# A minibinder against a TRIM39-like ligase

The binder covered a patch of strands and loops on an E3 ubiquitin-protein ligase, TRIM39-like, from sharks and rays (Elasmobranchii), where exposed hydrophobic side chains lay among charged and polar ones. All structures and binding effects here are model predictions, and none is an experimental finding.

Target sequence: PASLTLDPQTAHPRLMLSDNDTQVRRGDWRKVPDLPERFSFLLSVLASQGFTSGRHYWEIDVSSNTAWDVGAAKSSVTRKAIPENGVWAVGLWDKEYSAFTNPRTSLSLAANPRRLGIYLDYEEGQISFYNAVTMDHIYTFTDTFTETIHPYFSTECKTNPLKLVTIQL

Starting binder, 81 residues: MEDEEDEDDKERKEKVKKLEKVFKEAEEKGEDAIKVLLKFLEENEEYISYLAFFLRKNPKLSSSQRSSINKFIIHWLKKRR

Structure prediction before any mutation:
Amino acid sequence: PASLTLDPQTAHPRLMLSDNDTQVRRGDWRKVPDLPERFSFLLSVLASQGFTSGRHYWEIDVSSNTAWDVGAAKSSVTRKAIPENGVWAVGLWDKEYSAFTNPRTSLSLAANPRRLGIYLDYEEGQISFYNAVTMDHIYTFTDTFTETIHPYFSTECKTNPLKLVTIQL
Amino acid sequence: MEDEEDEDDKERKEKVKKLEKVFKEAEEKGEDAIKVLLKFLEENEEYISYLAFFLRKNPKLSSSQRSSINKFIIHWLKKRR
């Protein structure tokens, strides 16, 4: 598994990327170009890497972050509004966990995760979420994938970034 | 020193609570609550960035209501250019 990096050209102007584009938190509004690929409303960013086949796994450290969604998004996801589809994520907001469905699906987790594992099986049409420390299953989306799928990250937390985890084999 | 997460969390809760009050009062008056809410946002732009949180806290909005919110966001972002 290759290490992921965050794509600064997709990052909302309020997102601050750090540590060689592997961490993200909310910052002040930045003066950045208004690119078609840049999220302009949701405080979101995509990984530079995208997948068109196969099975992929990545982890994100969410320790102490109080406001986040993480998962995957299709390459054509709207950047300028709230997506109605094409985002497959779970998140924590206002101390409540939910899956990014329409409407959101409330989730009850046995333990507050410090690290999430996200598994994509492109051919089977599955994106699954696990507590990476306990290996508890959290949620699985089933869909049909026809576009490039990118890891997706969103946070409103200023003090505790989301951190991509280097997976050692 | 004060935890910035606590201050941000407090501000977010206050802003969302105001949006919910505007929406609920319109419903109680029999008005189109989304139209009333969007007019409030036109006059109070600091609340617009909290629409995503409002939607998370109010999951029973119809597809038509959600579409109206997204059209508003698109229009507002074009004005900011």

The binder's first helix faced the target's R26, D94 and K158. Its third helix lay against the target's D69, W93 and R104, and a connecting loop passed the target's P103. Its fourth helix ran along the target's loops at S40–F41 and K80–I82. At each step, a script made substitutions in the best design so far, which served as the comparison.

## The first helix and the approach to the fourth

Step 1. Given D to E at position 8 and R to M at position 66, the model expected improved binding. The longer acid kept its salt bridge to the target's R26 and also reached R14. Methionine traded a hydrogen bond with the target's N102 for packing against I82 and E84. Either extra reach or nonpolar contact could have helped, and both substitutions were carried forward.

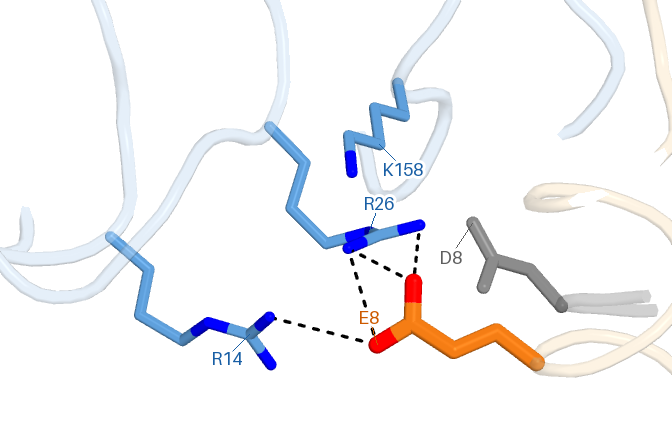
D to E at position 8 near the target's R14, R26 and K158, with the old side chain gray, the new one orange and target residues blue. Here and below, any dashes link polar atoms that lie close in one sampled model; the text follows the consensus of the predictions, so the two can differ.

Step 2. The binder received K to N at position 13 and K to F at position 60, and the predicted outcome was a decline. Position 13 only grazed the target's D94 either way, while phenylalanine settled against the target's P103, which lysine had merely brushed. However, salt bridges from the binder's R12 and R81 to the target's D94 and D34 disappeared, perhaps outweighing that gain. The pair was dropped.

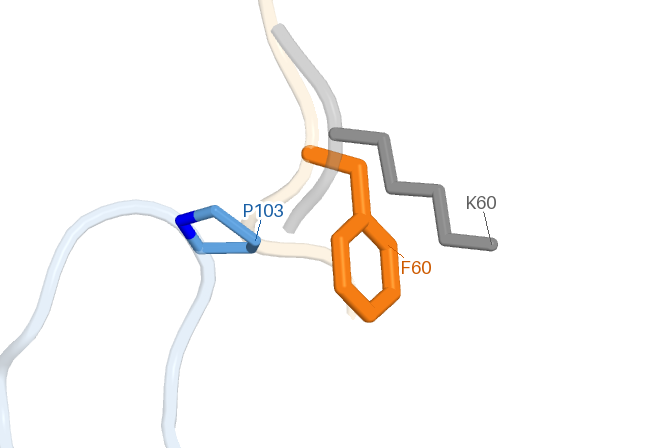
K to F at position 60, beside the target's P103.

## Along the S40 and I82 loops

Step 3. Checked in silico, D to E at position 9 with L to Q at position 77 looked like an upgrade. Leucine had rested against the target's S40 and K80; glutamine hydrogen-bonded to both backbones and to the S40 side chain. Position 9, previously free, now put its negative charge near the target's D94. That made the amide, well suited to exposed backbone, the likelier contributor. Both substitutions were kept.

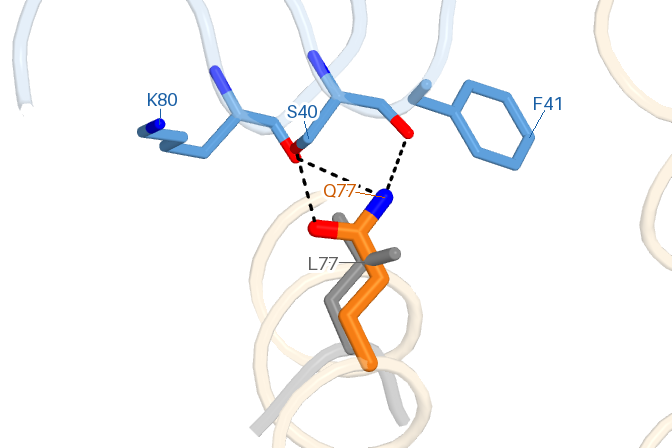
L to Q at position 77, with the target's S40, F41 and K80.

Step 4. Basically, L to T at position 55 with Q to M at position 77 pushed predicted binding downward. The smaller threonine, in the third helix, nearly lost touch with the target's I82. Methionine leaned on the target's F41 but could not replace glutamine's hydrogen bonds to S40 and K80. Either loss could explain the result, and neither substitution stayed.

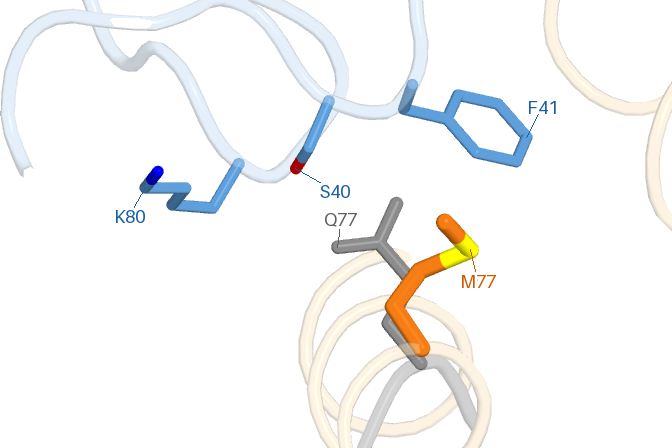
Q to M at position 77, with the target's S40, F41 and K80.

## Charges on the first helix and the middle of the patch

Step 5. In the variant with E to I at position 8 and R to S at position 12, modelled recognition of the target was about the same. Salt bridges to the target's R26 and D94 gave way to isoleucine lying against K158 and serine skimming W93. The binder's K13 took over the pairing with D94, which may have compensated. The variant was not adopted.

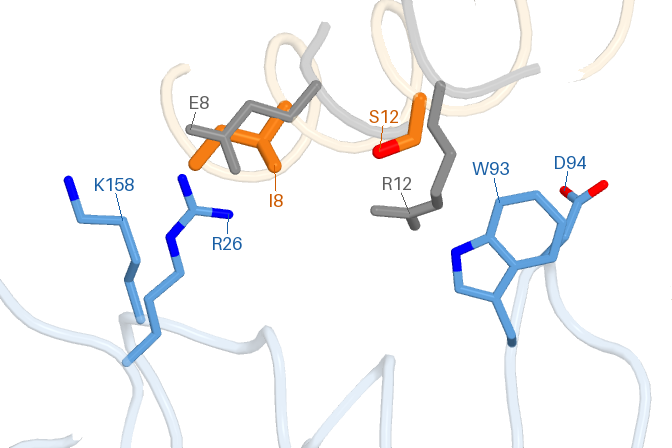
E to I at position 8 and R to S at position 12, among the target's R26, W93, D94 and K158.

Step 6. With L to Y at position 55 and I to D at position 73, the prediction was a large regression. Tyrosine extended leucine's contact with the target's I82 to L42 and F100. Aspartate remained against the target's F41 but lost I82, and the binder moved on the surface, giving up first-helix bonds to K158 and T159. A charge between hydrophobic side chains was probably costly, though tyrosine's bulk may also have displaced the binder. Both were discarded.

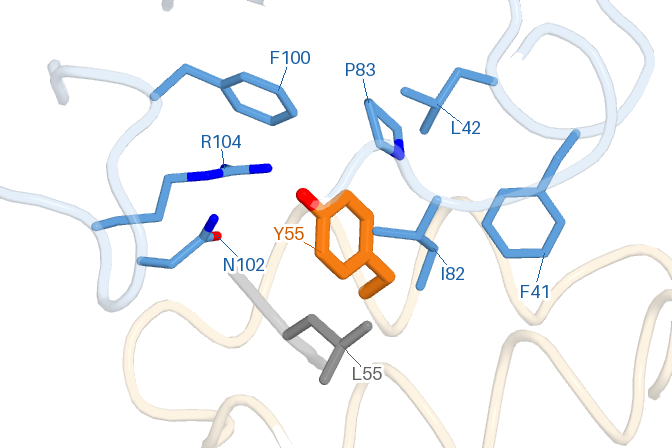
L to Y at position 55, with target residues including L42, I82 and F100.

Step 7. Given R to Q at position 12 and Q to K at position 77, the model expected greatly diminished binding. Position 12 lost its salt bridge to the target's D94. Lysine still hydrogen-bonded to the target's S40 but not to the K80 backbone, and the binder's loop let go of N102 and P103. Since losing R12 had been tolerated in step 5, suspicion fell more on the lysine, though it was not tested alone. Neither was retained.

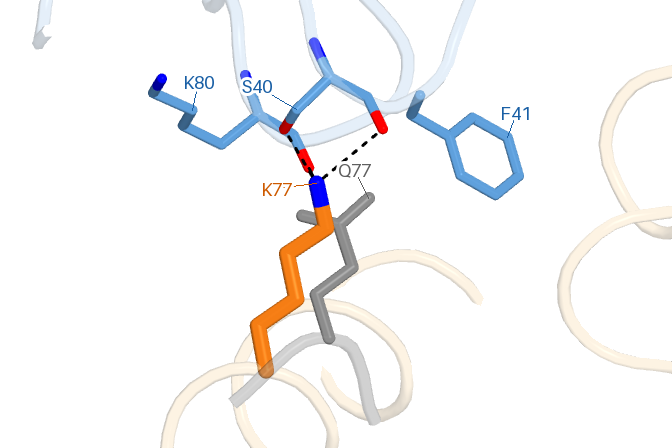
Q to K at position 77, with the target's S40, F41 and K80.

## The connecting loop and the D69 region

Step 8. The binder was given N to Y at position 58 and K to Y at position 60, and the computed outcome was essentially no change. Position 58 lost its faint contact with the target's P103. Lysine at 60 had lain across the target's N102 and P103, whereas tyrosine met only N102. The rings apparently found little to use, and the pair was left behind.

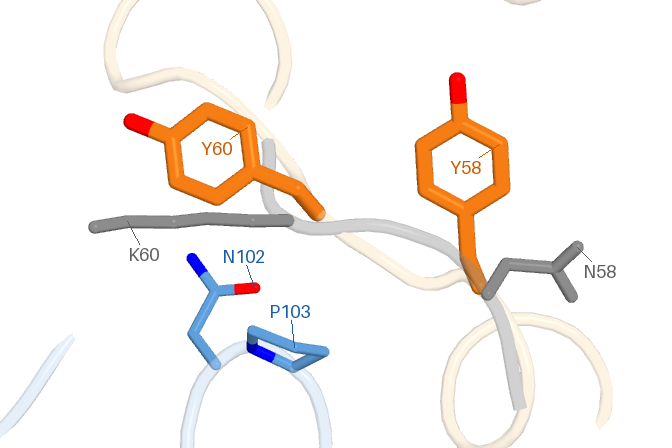
N to Y at position 58 and K to Y at position 60, near the target's N102 and P103.

Step 9. Checked computationally, R to K at position 56 with M to R at position 66 looked like a downgrade. Lysine stayed against the target's W93 and R104 but lost arginine's salt bridge to D69, plausibly for lack of reach. Arginine at 66 recovered the hydrogen bond to the target's N102 while surrendering packing against I82 and E84, and the binder's K60 and L61 lost hold of N102. Both were rejected.

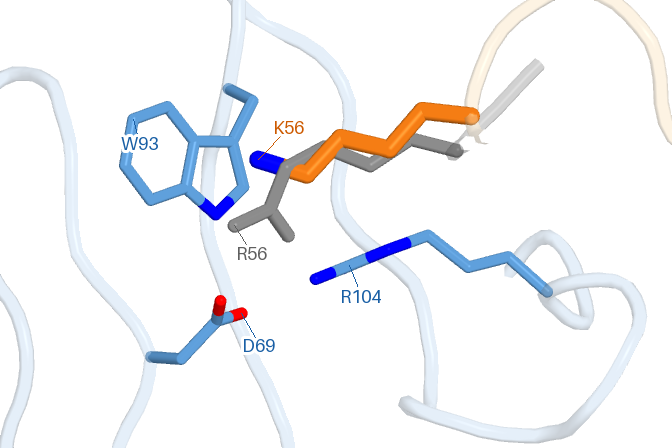
R to K at position 56, among the target's D69, W93 and R104.

## Around the rim

Step 10. In essence, E to R at position 9 with L to Y at position 51 moved predicted binding downward. Arginine removed the like-charge pairing with the target's D94 but formed no salt bridge. Tyrosine reached the target's I82, where leucine had only grazed F41, and the binder's W76 came away from F41. These contacts did not clearly explain the decline, and the pair was dropped.

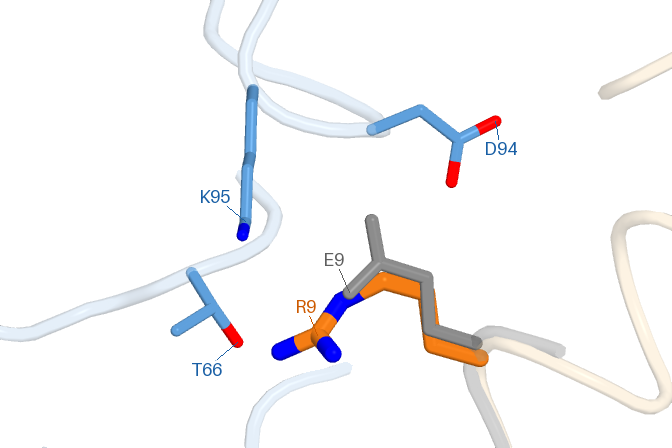
E to R at position 9, near the target's T66, D94 and K95.

Step 11. In the variant with E to N at position 5 and R to Y at position 80, predicted recognition was intact, with no clear gain. Asparagine kept the hydrogen bond to the side chain of the target's T159 but lost those to the K158 and T159 backbone. Position 80 gave up a marginal contact with the target's W29. These peripheral contacts seemed to matter little, and the design stayed as it was.

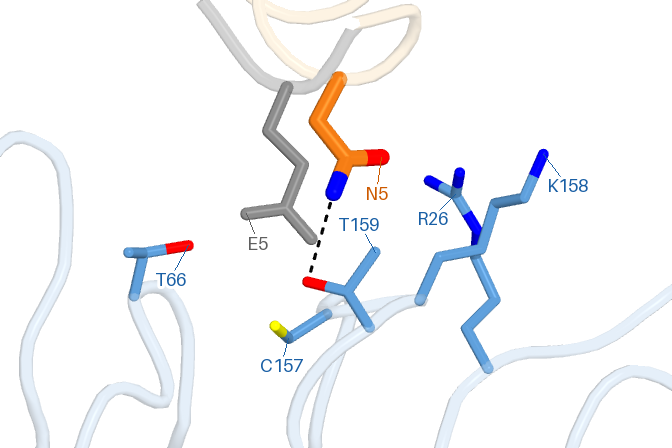
E to N at position 5, with target residues including C157, K158 and T159.

## Between D69 and N102

Step 12. For E to K at position 9 with R to E at position 56, the model reported a regression. Lysine, now only skimming the target's T66, made no salt bridge to D94. Glutamate at 56 paired with the target's R104, but faced the like charge of D69 and lost W93. Together with step 9, this suggested that arginine suited the site despite its positive neighbour. Neither substitution was kept.

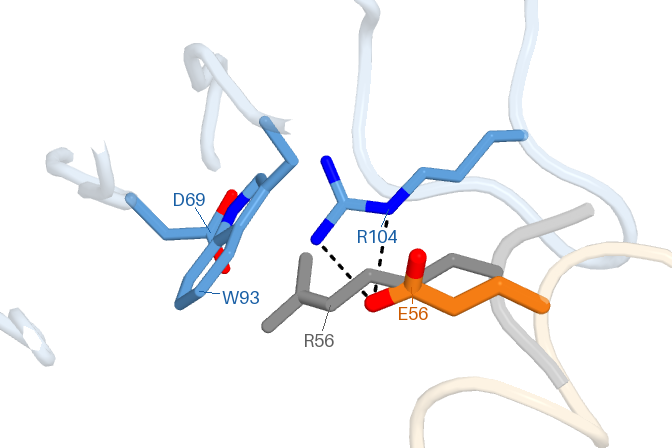
R to E at position 56, among the target's D69, W93 and R104.

Step 13. Given I to V at position 48 and M to F at position 66, the model expected improved binding. Position 48 hardly met the target's F41 before or after. Phenylalanine exchanged methionine's contact with the target's I82 for N102 while keeping E84, and the binder's S63 gained a hydrogen bond to E84. A flat ring spanning the two target loops was the likelier cause. Both substitutions were carried forward.

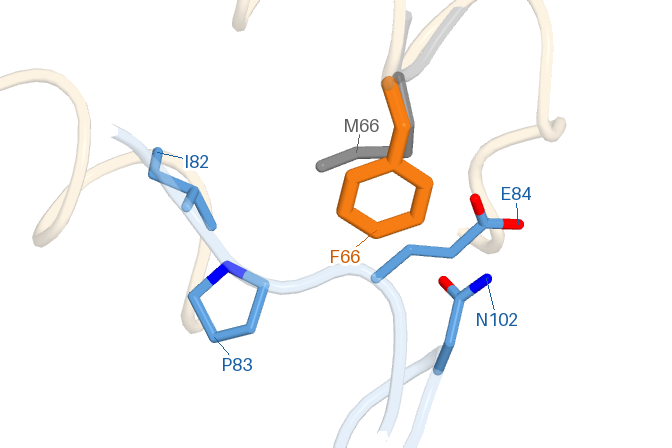
M to F at position 66, with the target's I82, P83, E84 and N102.

## The third and fourth helices

Step 14. The binder took F to M at position 66 and Q to L at position 77, and the predicted outcome was a decline. Methionine returned from the target's N102 to I82, and leucine rested against S40 and K80 without glutamine's hydrogen bonds. The binder's L61 and S63 also lost their bonds to the target's N102 and E84. This supported the value of F66 and Q77 as a pair, and both remained.

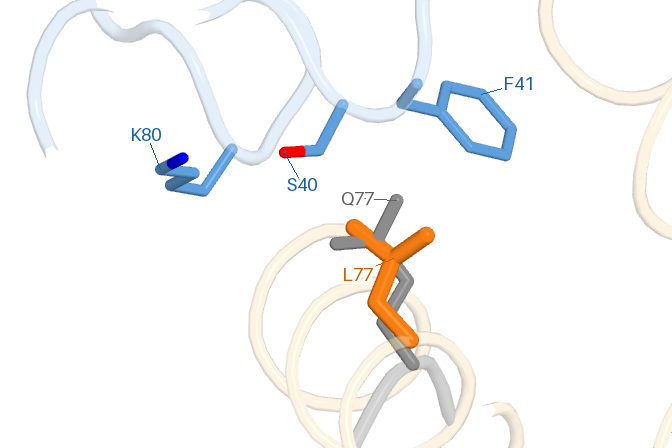
Q to L at position 77, with the target's S40, F41 and K80.

Step 15. Checked in silico, F to N at position 53 with L to M at position 55 looked like a wash. Asparagine largely withdrew from the target's W93 and E156, which the ring had covered. Methionine firmed up a by now slight contact with the target's I82, and the binder's R12 paired with E156. Gains may have balanced losses, and the variant was not taken up.

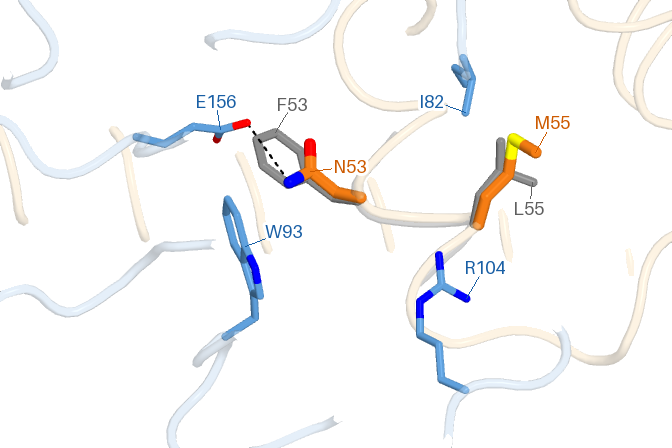
F to N at position 53 and L to M at position 55, with the target's I82, W93, R104 and E156.

Step 16. Basically, E to V at position 20 with I to E at position 74 left predicted binding about where it was. Position 20 made no lasting contact in either form, and position 74 only brushed the target's K80 and A81 with either side chain. The new charge was presumably exposed enough to be harmless. Neither was adopted.

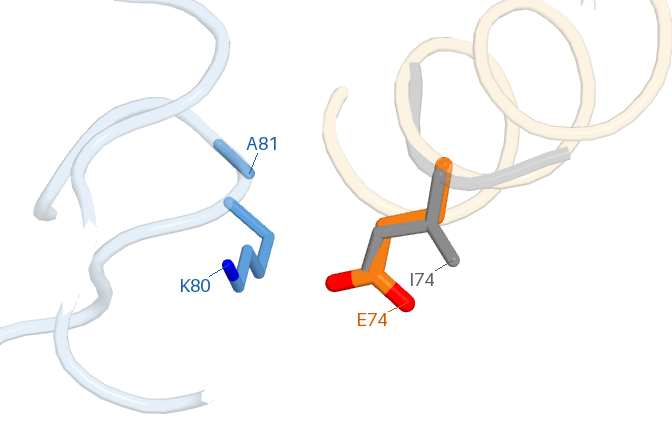
I to E at position 74, near the target's K80 and A81.

Step 17. In the variant with E to Y at position 8 and I to R at position 73, modelled recognition was far poorer. Tyrosine lay against the target's R14 and R26 without the salt bridge. Arginine hydrogen-bonded to the target's S40 and K80 and still touched F41, but abandoned A81 and I82, and the binder changed its seating. Because position 8 had tolerated losing its charge in step 5, position 73 was the stronger suspect. Both were discarded.

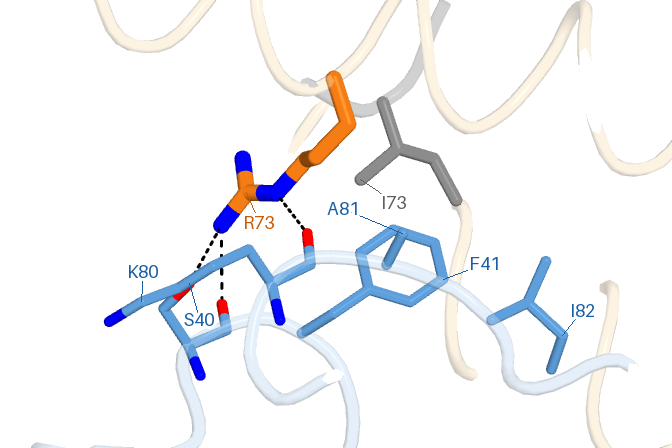
I to R at position 73, with the target's S40, F41, K80, A81 and I82.

## The whole interface

The overall best design came from step 13, carrying E8, E9, V48, F66 and Q77. It was predicted to bind far better than the starting design, with a confidently modelled interface.

Final binder: MEDEEDEEEKERKEKVKKLEKVFKEAEEKGEDAIKVLLKFLEENEEYVSYLAFFLRKNPKLSSSQFSSINKFIIHWQKKRR

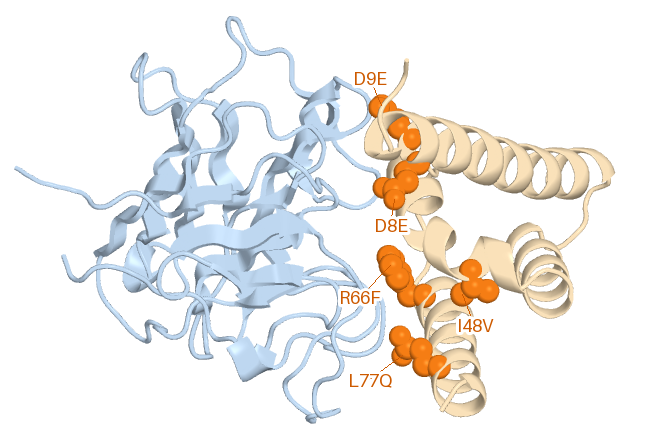
The final complex, with the target pale blue, the binder pale orange and side chains that differ from the start as orange spheres.

Because substitutions came in pairs, individual preferences remain inferences. The predictions favor a fourth helix with a hydrophobic side chain at 73, against the target's F41, A81 and I82, and a neutral amide at 77, hydrogen-bonding to the target's S40. At 66 they favor a nonpolar residue, with phenylalanine across the target's E84 and N102 faring best. In the third helix they favor arginine at 56, paired with the target's D69 and resting against W93. The binder's N70 and L61 added hydrogen bonds to the target's I82 and N102, though neither was varied.

The binder's first-helix charges and positions 20, 58, 74 and 80 appeared more forgiving, although variants with a positive charge at 9 were predicted to bind less well. The predictions argue most strongly against either charge at 73 or lysine at 77, and also against replacing R56 or returning position 77 to a hydrophobic side chain.